Nanobody design against a GntR family regulator

The target was a DNA-binding GntR family transcriptional regulator from Micrococcales.

Target sequence: MVSNDEVRPAGLTVDLTARVGDQVFRALRTAIVNGELPEGYRLRIRDLADELGTSVMPVREAIRRLEEIGLAEAVPYRGAVVKQLTGEELLNIYGVRRLLEVEAARAGVPHVDGATLEAAESEFTALELAITEQRAVDYLDRDEALLTLLYGASGNPVLVETITALWLRCRNYKIVGATQELTAGHPENLSLYQRQLLDAVASGDADAAGEVTAASIDAAIERIRTAFAG

Starting nanobody, numbered sequentially along the chain: EVQLVESGGGVVQPGGSLRLSCAASGSIIRFSVLAWYRQAPGKQRELVALIGVFNTTTSADSVKGRFTISRVNAKDTVYLQMNSLRPEDTALYYCYMSENAIPGEGAYWGQGTLVTVSS

Co-folded model of the target and the binder:
């Protein structure tokens, strides 16, 4: 523990050793989420330590934590790499997402107040701007912020945290998919689900919210099956 | 406890240059994604430029080639060098920092600095 009166000048934050490890872990996780470290990227400990201005031990520990949560994997003779999900792994993740997100959507509807709905509509507007400007990462950030608002109304933080962890695991796949949709031809499909969900929530229809959520995830599952067929 | 303070805004003639600075306190920027956003009157806030943890940069098409984002981690400061300014660049410019990939956490905004491009 660092004393404020002896070793820390005013306006300068001095992190403890454990805090540096947490910061390295968060930095690597953020870089993966933002596409800066794509699937298959080799997580070379010395290179990362040099780039982050830290020693190798917190980097090694951060990589282990990434492996524990499914964002990195050890590959024989190559060390740790950013996780690349198989079609089977994606289908398993999306199956669990379906169960949890349908429940979060349904349970949230009775408790979404006007302020929450207004905030979600604002995220939807920002999501549409991201589509127009072809910013895939921003689109996904707006989508997840919108859904977190609606699912948060369920009042179950364990449910929301579990969903968020699954989103994190499939984030690189989602970035590739959103990028392809934005360049390929029918970008209106990227906001259809969110519009339908907002309408169901505004009308207080929990069953419709669950059905829209299920339909959206089922469509994504079908795209995964098609993409990995053969 | 995290605070972002912008400076360097002002009035400049078309074709001129400005350099915006954003000083961070309460956090170390080395591990963060940093960005500049802008909002003109009556318009939506839009991304201007972003710099990732590993210094990968992204810029809006409207400023590409004219604006450059950079960071000096030792000073906990992010910069936006704005060259060849045009009247449509007139806006309130916001500094943004993200420490975390979790929605609703670790995202911070400054209060903004005004840039006016006019004769």
């Amino acid at each position: 523990m660092v004393s404020n009166d002896e070793v820390r000048p005013a306006g300068l934050t001095v992190d403890l050793t454990a805090r540096v490890g947490d910061q390295v872990f968060r930095a690597l996780r953020t870089a993966i989420v933002n596409g800066e470290l794509p699937e298959g990227y080799r997580l070379r400990i010395r290179d990362l330590a040099d780039e982050l201005g830290t020693s190798v031990m917190p980097v090694r520990e951060a990589i282990r934590r990434l492996e524990e949560i499914g964002l990195a994997e050890a590959v024989p003779y190559r060390g740790a790499v950013v996780k690349q999900l198989t079609g089977e792994e994606l289908l398993n993740i999306y199956g669990v997402r379906r169960l949890l997100e349908v429940e979060a959507a349904r349970a949230g509807v009775p408790h979404v107040d006007g302020a929450t709905l207004e905030a979600a509509e604002s995220e939807f507007t920002a999501l549409e701007l991201a589509i127009t400007e072809q910013r895939a990462v921003d689109y996904l950030d707006r989508d997840e912020a919108l859904l977190t608002l609606l699912y948060g109304a369920s009042g179950n933080p364990v449910l929301v945290e579990t969903i968020t962890a699954l989103w994190l695991r499939c984030r690189n796949y989602k970035i590739v998919g959103a990028t392809q949709e934005l360049t390929a031809g029918h970008p209106e499909n990227l906001s259809l689900y969110q519009r339908q969900l907002l309408d169901a929530v505004a009308s207080g229809d929990a069953d419709a919210a669950g059905e829209v959520t299920a339909a959206s995830i089922d469509a994504a599952i079908e795209r995964i099956r098609t993409a990995f067929a053969g | 406890e995290v605070q972002l303070v912008e400076s360097g805004g002002g009035v400049v003639q078309p074709g001129g240059s400005l350099r915006l600075s954003c000083a961070a306190s309460g956090s170390i920027i080395r591990f963060s994604v940093l960005a500049w956003y802008r909002q003109a009157p009556g318009k939506q806030r839009e991304l201007v430029a972003l710099i990732g943890v590993f210094n990968t940069t992204t810029s809006a098409d409207s400023v590409k080639g004219r604006f450059t984002i950079s960071r000096v981690n030792a000073k906990d400061t992010v910069y936006l060098q704005m060259n060849s300014l045009r009247p449509e660049d007139t806006a309130l410019y916001y500094c943004y920092m993200s420490e975390n990939a979790i929605p609703g956490e670790g995202a911070y905004w400054g209060q903004g600095t005004l840039v006016t491009v006019s004769s």

All structures and binding effects described here came from computation, not measurement.

The first step made the swaps p.Gly26Pro/p.Phe54Ala/p.Asn100Ile. The binder's Phe54, in CDR2, had nestled among target Leu28, Ala31, Glu36, Leu37, Leu48, Glu51 and Leu52. Its Asn100, in CDR3, had grazed target Arg29 and Thr30, while Gly26 in CDR1 had no regular partner. In this variant, predicted recognition of the target was far poorer, so the starting design remained the parent for further swaps. No reliable bound arrangement emerged. Probably alanine could not fill the largely hydrophobic pocket, although the other swaps may have contributed.

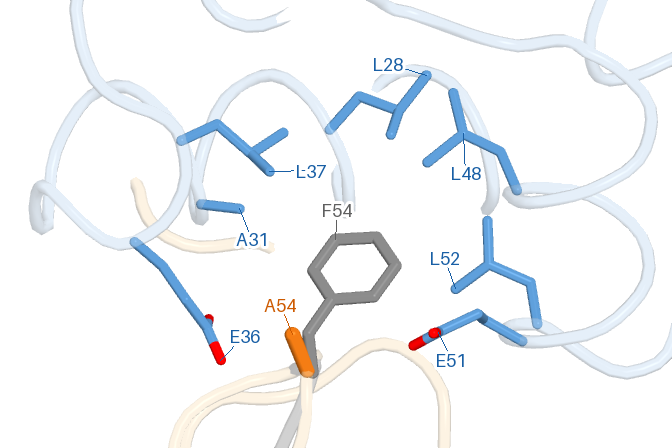
The p.Phe54Ala swap overlaid on the parent's pose, with the old side chain gray, the new one orange, and target residues including Leu28, Leu37 and Leu48 blue. Throughout, dashed lines are the polar contacts of just the one model drawn; the description keeps to bonds found in a majority of the models.

Next, the binder's CDR3 was changed by p.Ser98Gln/p.Glu99Tyr/p.Ile102Leu. Of the old residues, only Glu99 had kept near the target, brushing its Arg26 and Thr30. What followed for predicted binding was enhancement, and this design became the parent. The binder shifted: its Leu102 rested against target Arg29, its Tyr99 skimmed target Gln23, Arg26 and Thr30, and its Gln98 just reached target Asn34. Binder Phe31 traded target Val24 for Thr54, and binder Ala101 gained target Thr30. The benefit may have come from this overall reseating.

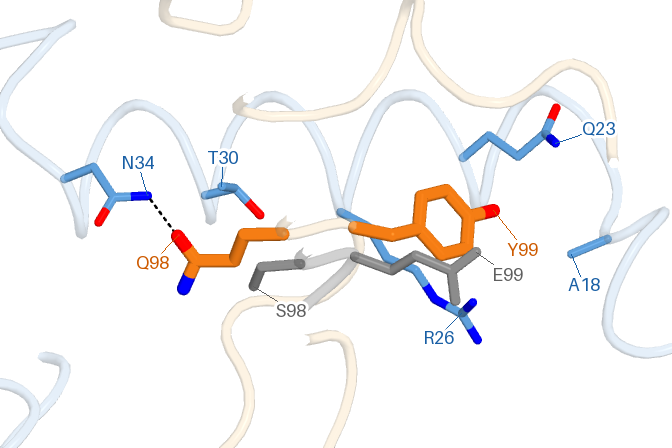
The p.Ser98Gln/p.Glu99Tyr swaps with target Gln23, Arg26, Thr30 and Asn34.

The p.Gln98His/p.Tyr99Glu step replaced the two residues lying lightly along that target helix, from Gln23 to Asn34. Afterwards, the binder showed a loss in computed affinity relative to the parent. His98 held no contact, Glu99 only brushed target Arg26 and Thr30, and binder Phe31 slipped back from target Thr54 to Val24. This reversal suggested that Gln98, Tyr99 or both supported the parent's seating.

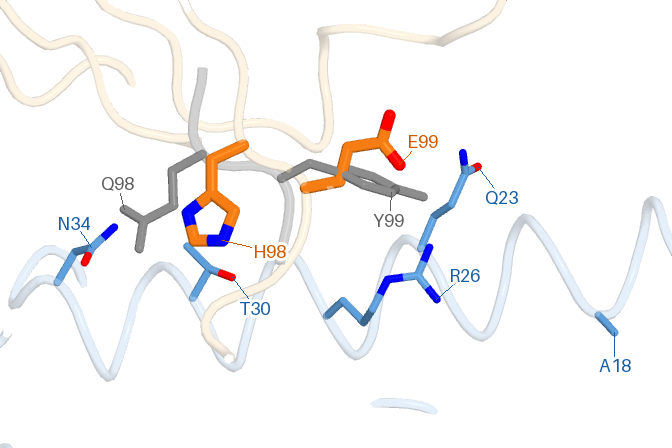
The p.Gln98His/p.Tyr99Glu swaps with target Gln23, Arg26, Thr30 and Asn34.

Then came p.Val53Ile/p.Thr56Val/p.Tyr99Ile. In CDR2, Val53 and Thr56 had made backbone hydrogen bonds to target Glu36, with Thr56 adding a side-chain bond; Tyr99 had skimmed the target helix. Modelled recognition was poorer in this variant, and the parent stayed. Ile53 gained packing against target Ala27 and Thr30, but Val56 lacked the hydroxyl for the extra bond, Ile99 found no partner, and binder Phe31 lost target Thr54. Together these losses apparently outweighed the new packing.

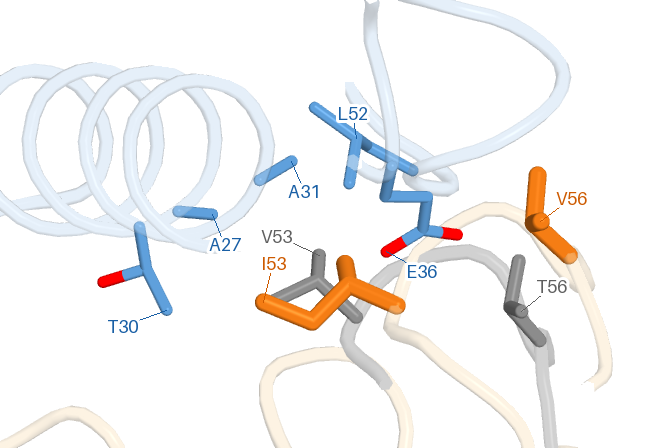
The p.Val53Ile/p.Thr56Val swaps with target Ala27, Thr30 and Glu36.

The parent was next changed by p.Gly52Leu/p.Asn100Lys. Its Gly52 had sat at the edge of target Glu36, and its Asn100 had by now formed a hydrogen bond to target Arg29. The predicted consequence was severe impairment, and the binder could not be placed with confidence. Leucine may have crowded CDR2, or lysine may have been repelled by the arginine.

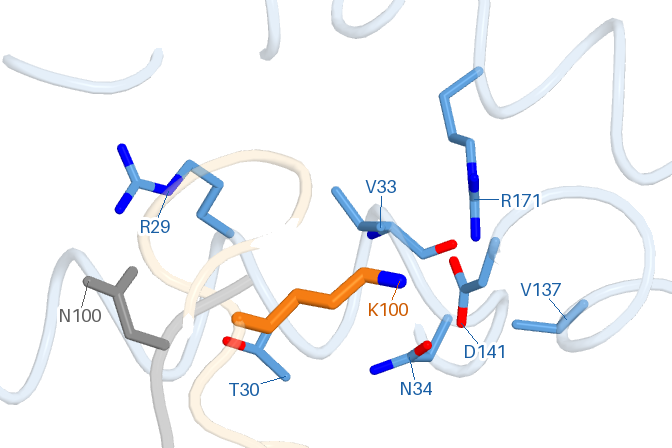
The p.Asn100Lys swap overlaid on the parent's pose, with target Arg29, Val33 and Asp141.

The following step was p.Phe31Leu/p.Asn55Leu/p.Thr56Ser. In CDR1, Phe31 had lain against target Gln23, Ala27, Leu52 and Thr54, while binder Asn55 and Thr56 had bonded to target Glu36. After these swaps, expected affinity fell far below the parent's. Leu31 reached only target Gln23 and Ala27, and binder positions 55 and 56 lost their backbone bonds to Glu36, though Ser56 kept a side-chain bond. Contacts gained elsewhere as the binder moved seemingly could not offset loosening two loops at once.

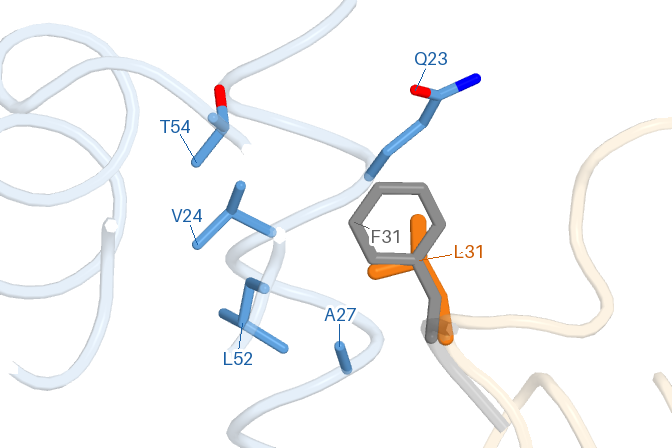
The p.Phe31Leu swap with target Gln23, Ala27, Leu52 and Thr54.

Before p.Arg30Lys/p.Gly52Asp/p.Thr56Arg, binder Arg30 had only grazed target Leu52 and Gly53, while binder Gly52 had bordered target Glu36 and Thr56 had gripped it. In this variant, predicted recognition was far poorer, with no dependable complex. Aspartate beside the target's glutamate plausibly brought repulsion, and arginine, despite its complementary charge, may have been too long to stand in for threonine.

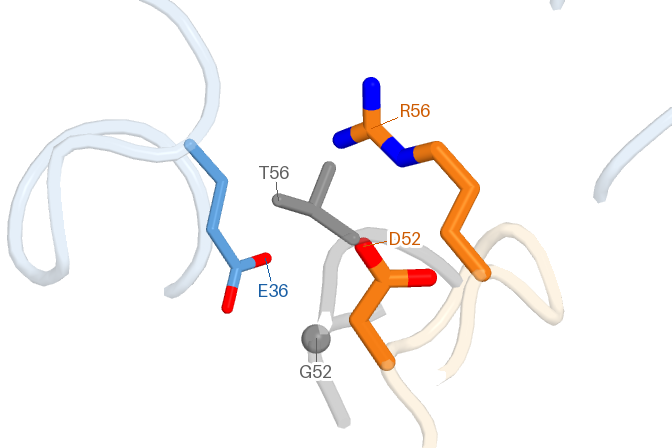
The p.Gly52Asp/p.Thr56Arg swaps with target Glu36.

The binder was then changed by p.Phe54Lys/p.Tyr99Gln/p.Leu102Asp. Phe54 had filled the target's leucine-rich pocket, Tyr99 had skimmed its helix, and Leu102 had leaned on target Arg29. What followed was a large impairment of computed binding, and no convincing placement was found. Burying a charge among leucines is costly, which made Lys54 the likeliest cause, though it was not tested alone.

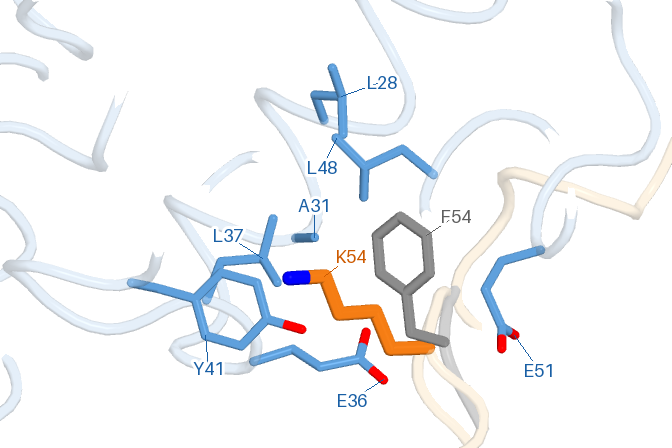
The p.Phe54Lys swap overlaid on the parent's pose, with target Leu28, Leu37 and Leu48.

The p.Arg30Gly/p.Phe31Met step altered CDR1, where Arg30 had lightly met target Leu52 and Gly53, and Phe31 had spanned target Gln23, Ala27, Leu52 and Thr54. Afterwards, the binder showed a large loss in predicted affinity relative to the parent. Met31 made no lasting contact, and Gly30 only brushed the helix. Binder Ile29 and Val53 gained packing as the complex rearranged, but binder Asn100 lost its bond to target Arg29. Flexible methionine was probably a poor substitute for a flat ring, particularly beside a loop-loosening glycine.

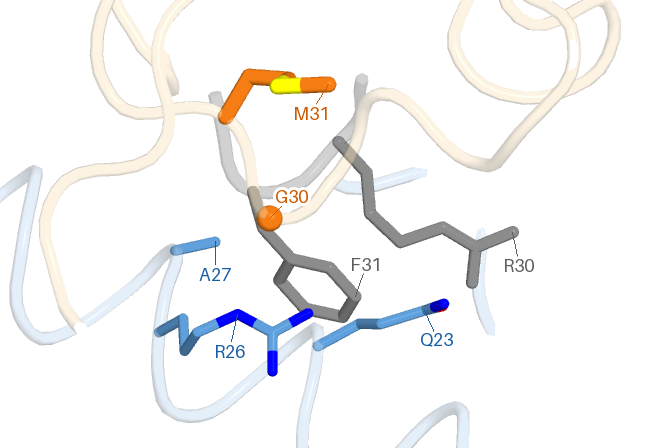
The p.Arg30Gly/p.Phe31Met swaps, with the parent overlaid on the variant's pose, beside target Gln23, Arg26 and Ala27.

Next came p.Ile29Phe/p.Ala101Lys/p.Gly104Ala. In CDR3, Ala101 had rested on target Thr30 and Val33; binder Ile29 and Gly104 had no steady partners. In this variant, modelled recognition was better, and it became the parent. Lys101 still lay against target Val33 and added a hydrogen bond to target Asn34 and a salt bridge with target Asp141. These probably outweighed the like charge of nearby target Arg171. Binder Tyr99 and Asn100 also settled onto target Arg26. Phe29 and Ala104 made no regular contact, although indirect effects remained possible.

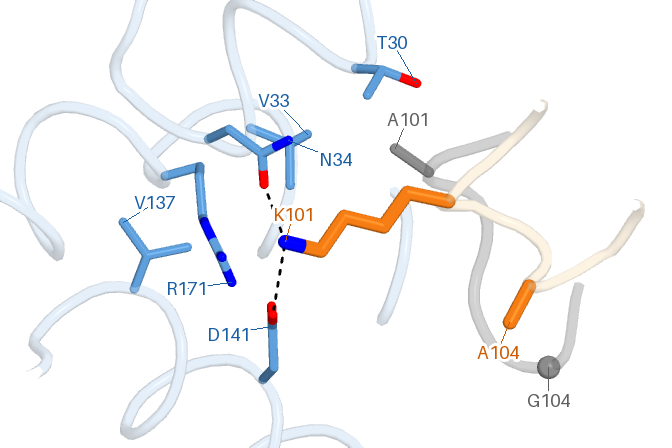
The p.Ala101Lys/p.Gly104Ala swaps with target Val33, Asn34, Asp141 and Arg171.

This parent was changed by p.Phe31Asn/p.Ser59Asp/p.Gly106Leu. Of the three, only Phe31 had engaged the target, at its Gln23, Ala27, Leu52 and Thr54. Severe impairment of predicted binding followed, and the model gave no trustworthy arrangement. Small, polar asparagine presumably could not cover the surface that the ring had covered.

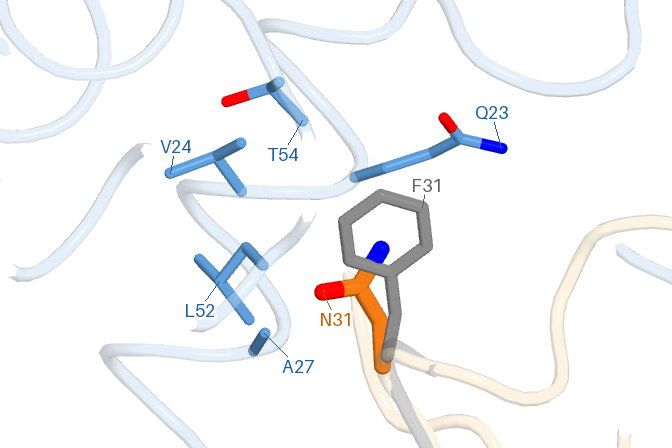
The p.Phe31Asn swap overlaid on the parent's pose, with target Gln23, Ala27, Leu52 and Thr54.

The p.Tyr99Glu/p.Asn100Ser/p.Leu102Arg step returned to CDR3. Tyr99 had pressed on target Gln23 and Arg26. Binder Asn100 and Leu102 had both bonded to target Arg29, while touching target Arg26 and Val33 respectively. After the swaps, computed affinity was far lower than the parent's. Glu99 formed a salt bridge with target Arg26, but Ser100 scarcely reached target Arg29, and Arg102 put a positive charge beside it. The salt bridge apparently could not repay the repulsion and lost packing.

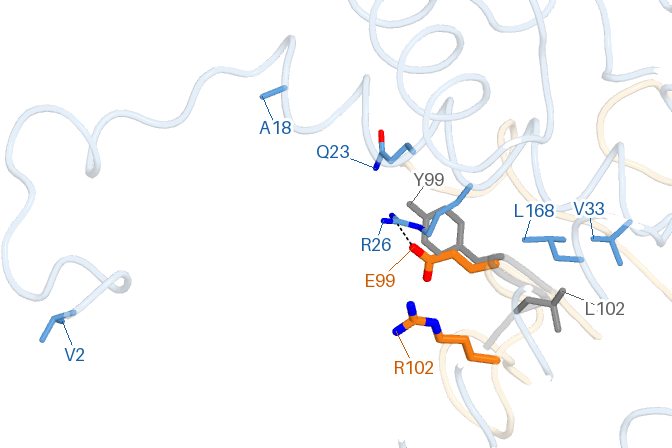
The p.Tyr99Glu/p.Leu102Arg swaps with target Gln23, Arg26, Val33 and Leu168.

Both swaps of p.Ser27Gly/p.Val33Ile lay in CDR1. Ser27 had grazed target Gln23, and the binder's Val33 had just reached target Thr30 and Asn34. Predicted recognition was better in this variant, which became the parent. Gly27 remained peripheral, whereas Ile33 sat firmly against both target residues, suggesting that its extra carbon filled a gap. Binder Thr58 gained target Arg135, and binder Leu102 gained target Thr164 and Leu168. Some contacts lapsed, including the side-chain bond from binder Thr56 to target Glu36, which therefore seemed dispensable.

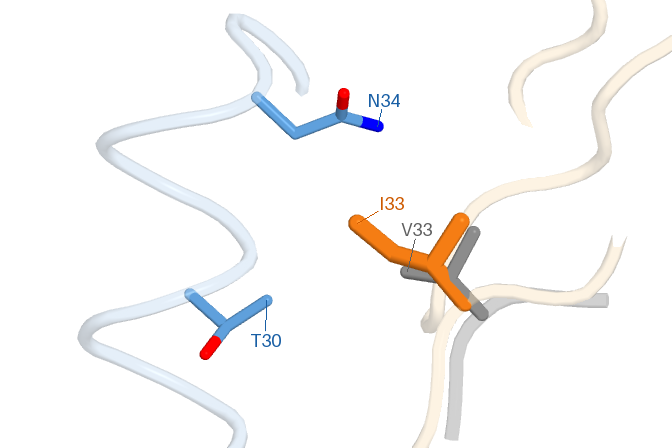
The p.Val33Ile swap with target Thr30 and Asn34.

The binder was then changed by p.Leu50Ser/p.Val53Tyr/p.Leu102Pro. Leu50 had brushed target Asn34, Val53 had bonded through its backbone to target Glu36, and Leu102 had nestled against target Val33, Thr164 and Leu168. What followed for expected binding was a large impairment, without a credible bound structure. Tyrosine may have crowded CDR2, while proline could have bent CDR3 and sacrificed its hydrophobic packing.

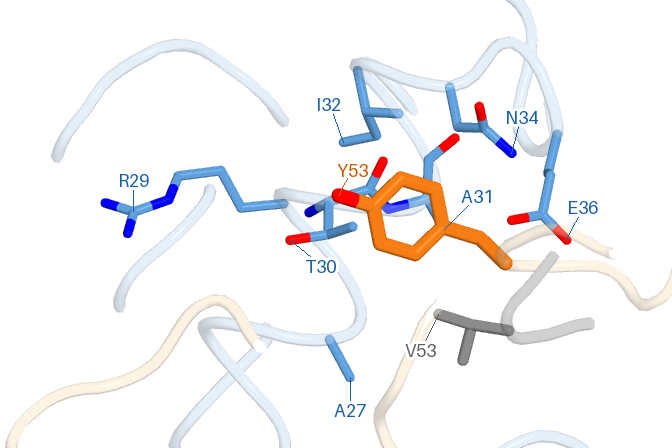
The p.Val53Tyr swap overlaid on the parent's pose, with target Ala27, Thr30 and Glu36.

The best design overall carried p.Ser27Gly/p.Ile29Phe/p.Val33Ile/p.Ser98Gln/p.Glu99Tyr/p.Ala101Lys/p.Ile102Leu/p.Gly104Ala. It was predicted to bind far better than the start, through a confidently modelled interface.

Final sequence: EVQLVESGGGVVQPGGSLRLSCAASGGIFRFSILAWYRQAPGKQRELVALIGVFNTTTSADSVKGRFTISRVNAKDTVYLQMNSLRPEDTALYYCYMQYNKLPAEGAYWGQGTLVTVSS

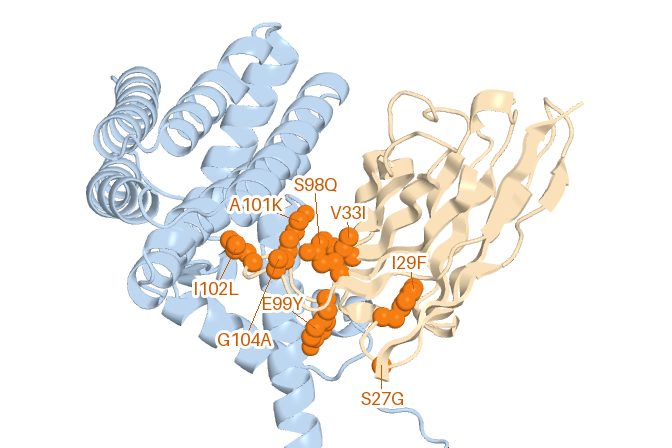
The whole final complex, with the target pale blue, the binder pale orange and side chains differing from the start as orange spheres.

Because swaps always came in groups, preferences at single positions remained inferences. The predictions favored phenylalanine at binder position 54, in the pocket lined by target Leu28, Leu37, Leu48 and Leu52, and at position 31, across target Gln23, Ala27, Leu52 and Thr54. They also favored a compact CDR2 that kept Gly52 and offered backbone hydrogen bonds to target Glu36. Along the target helix, the preferred binder residues were Ile33 against target Thr30 and Asn34, Tyr99 against target Arg26, and Asn100 bonded to target Arg29. Binder Lys101 suited target Asp141, and binder Leu102 suited the patch of target Val33, Thr164 and Leu168. The predictions disfavored designs that removed either phenylalanine anchor, added bulk or charge near target Glu36, or put a charge or proline at binder position 102.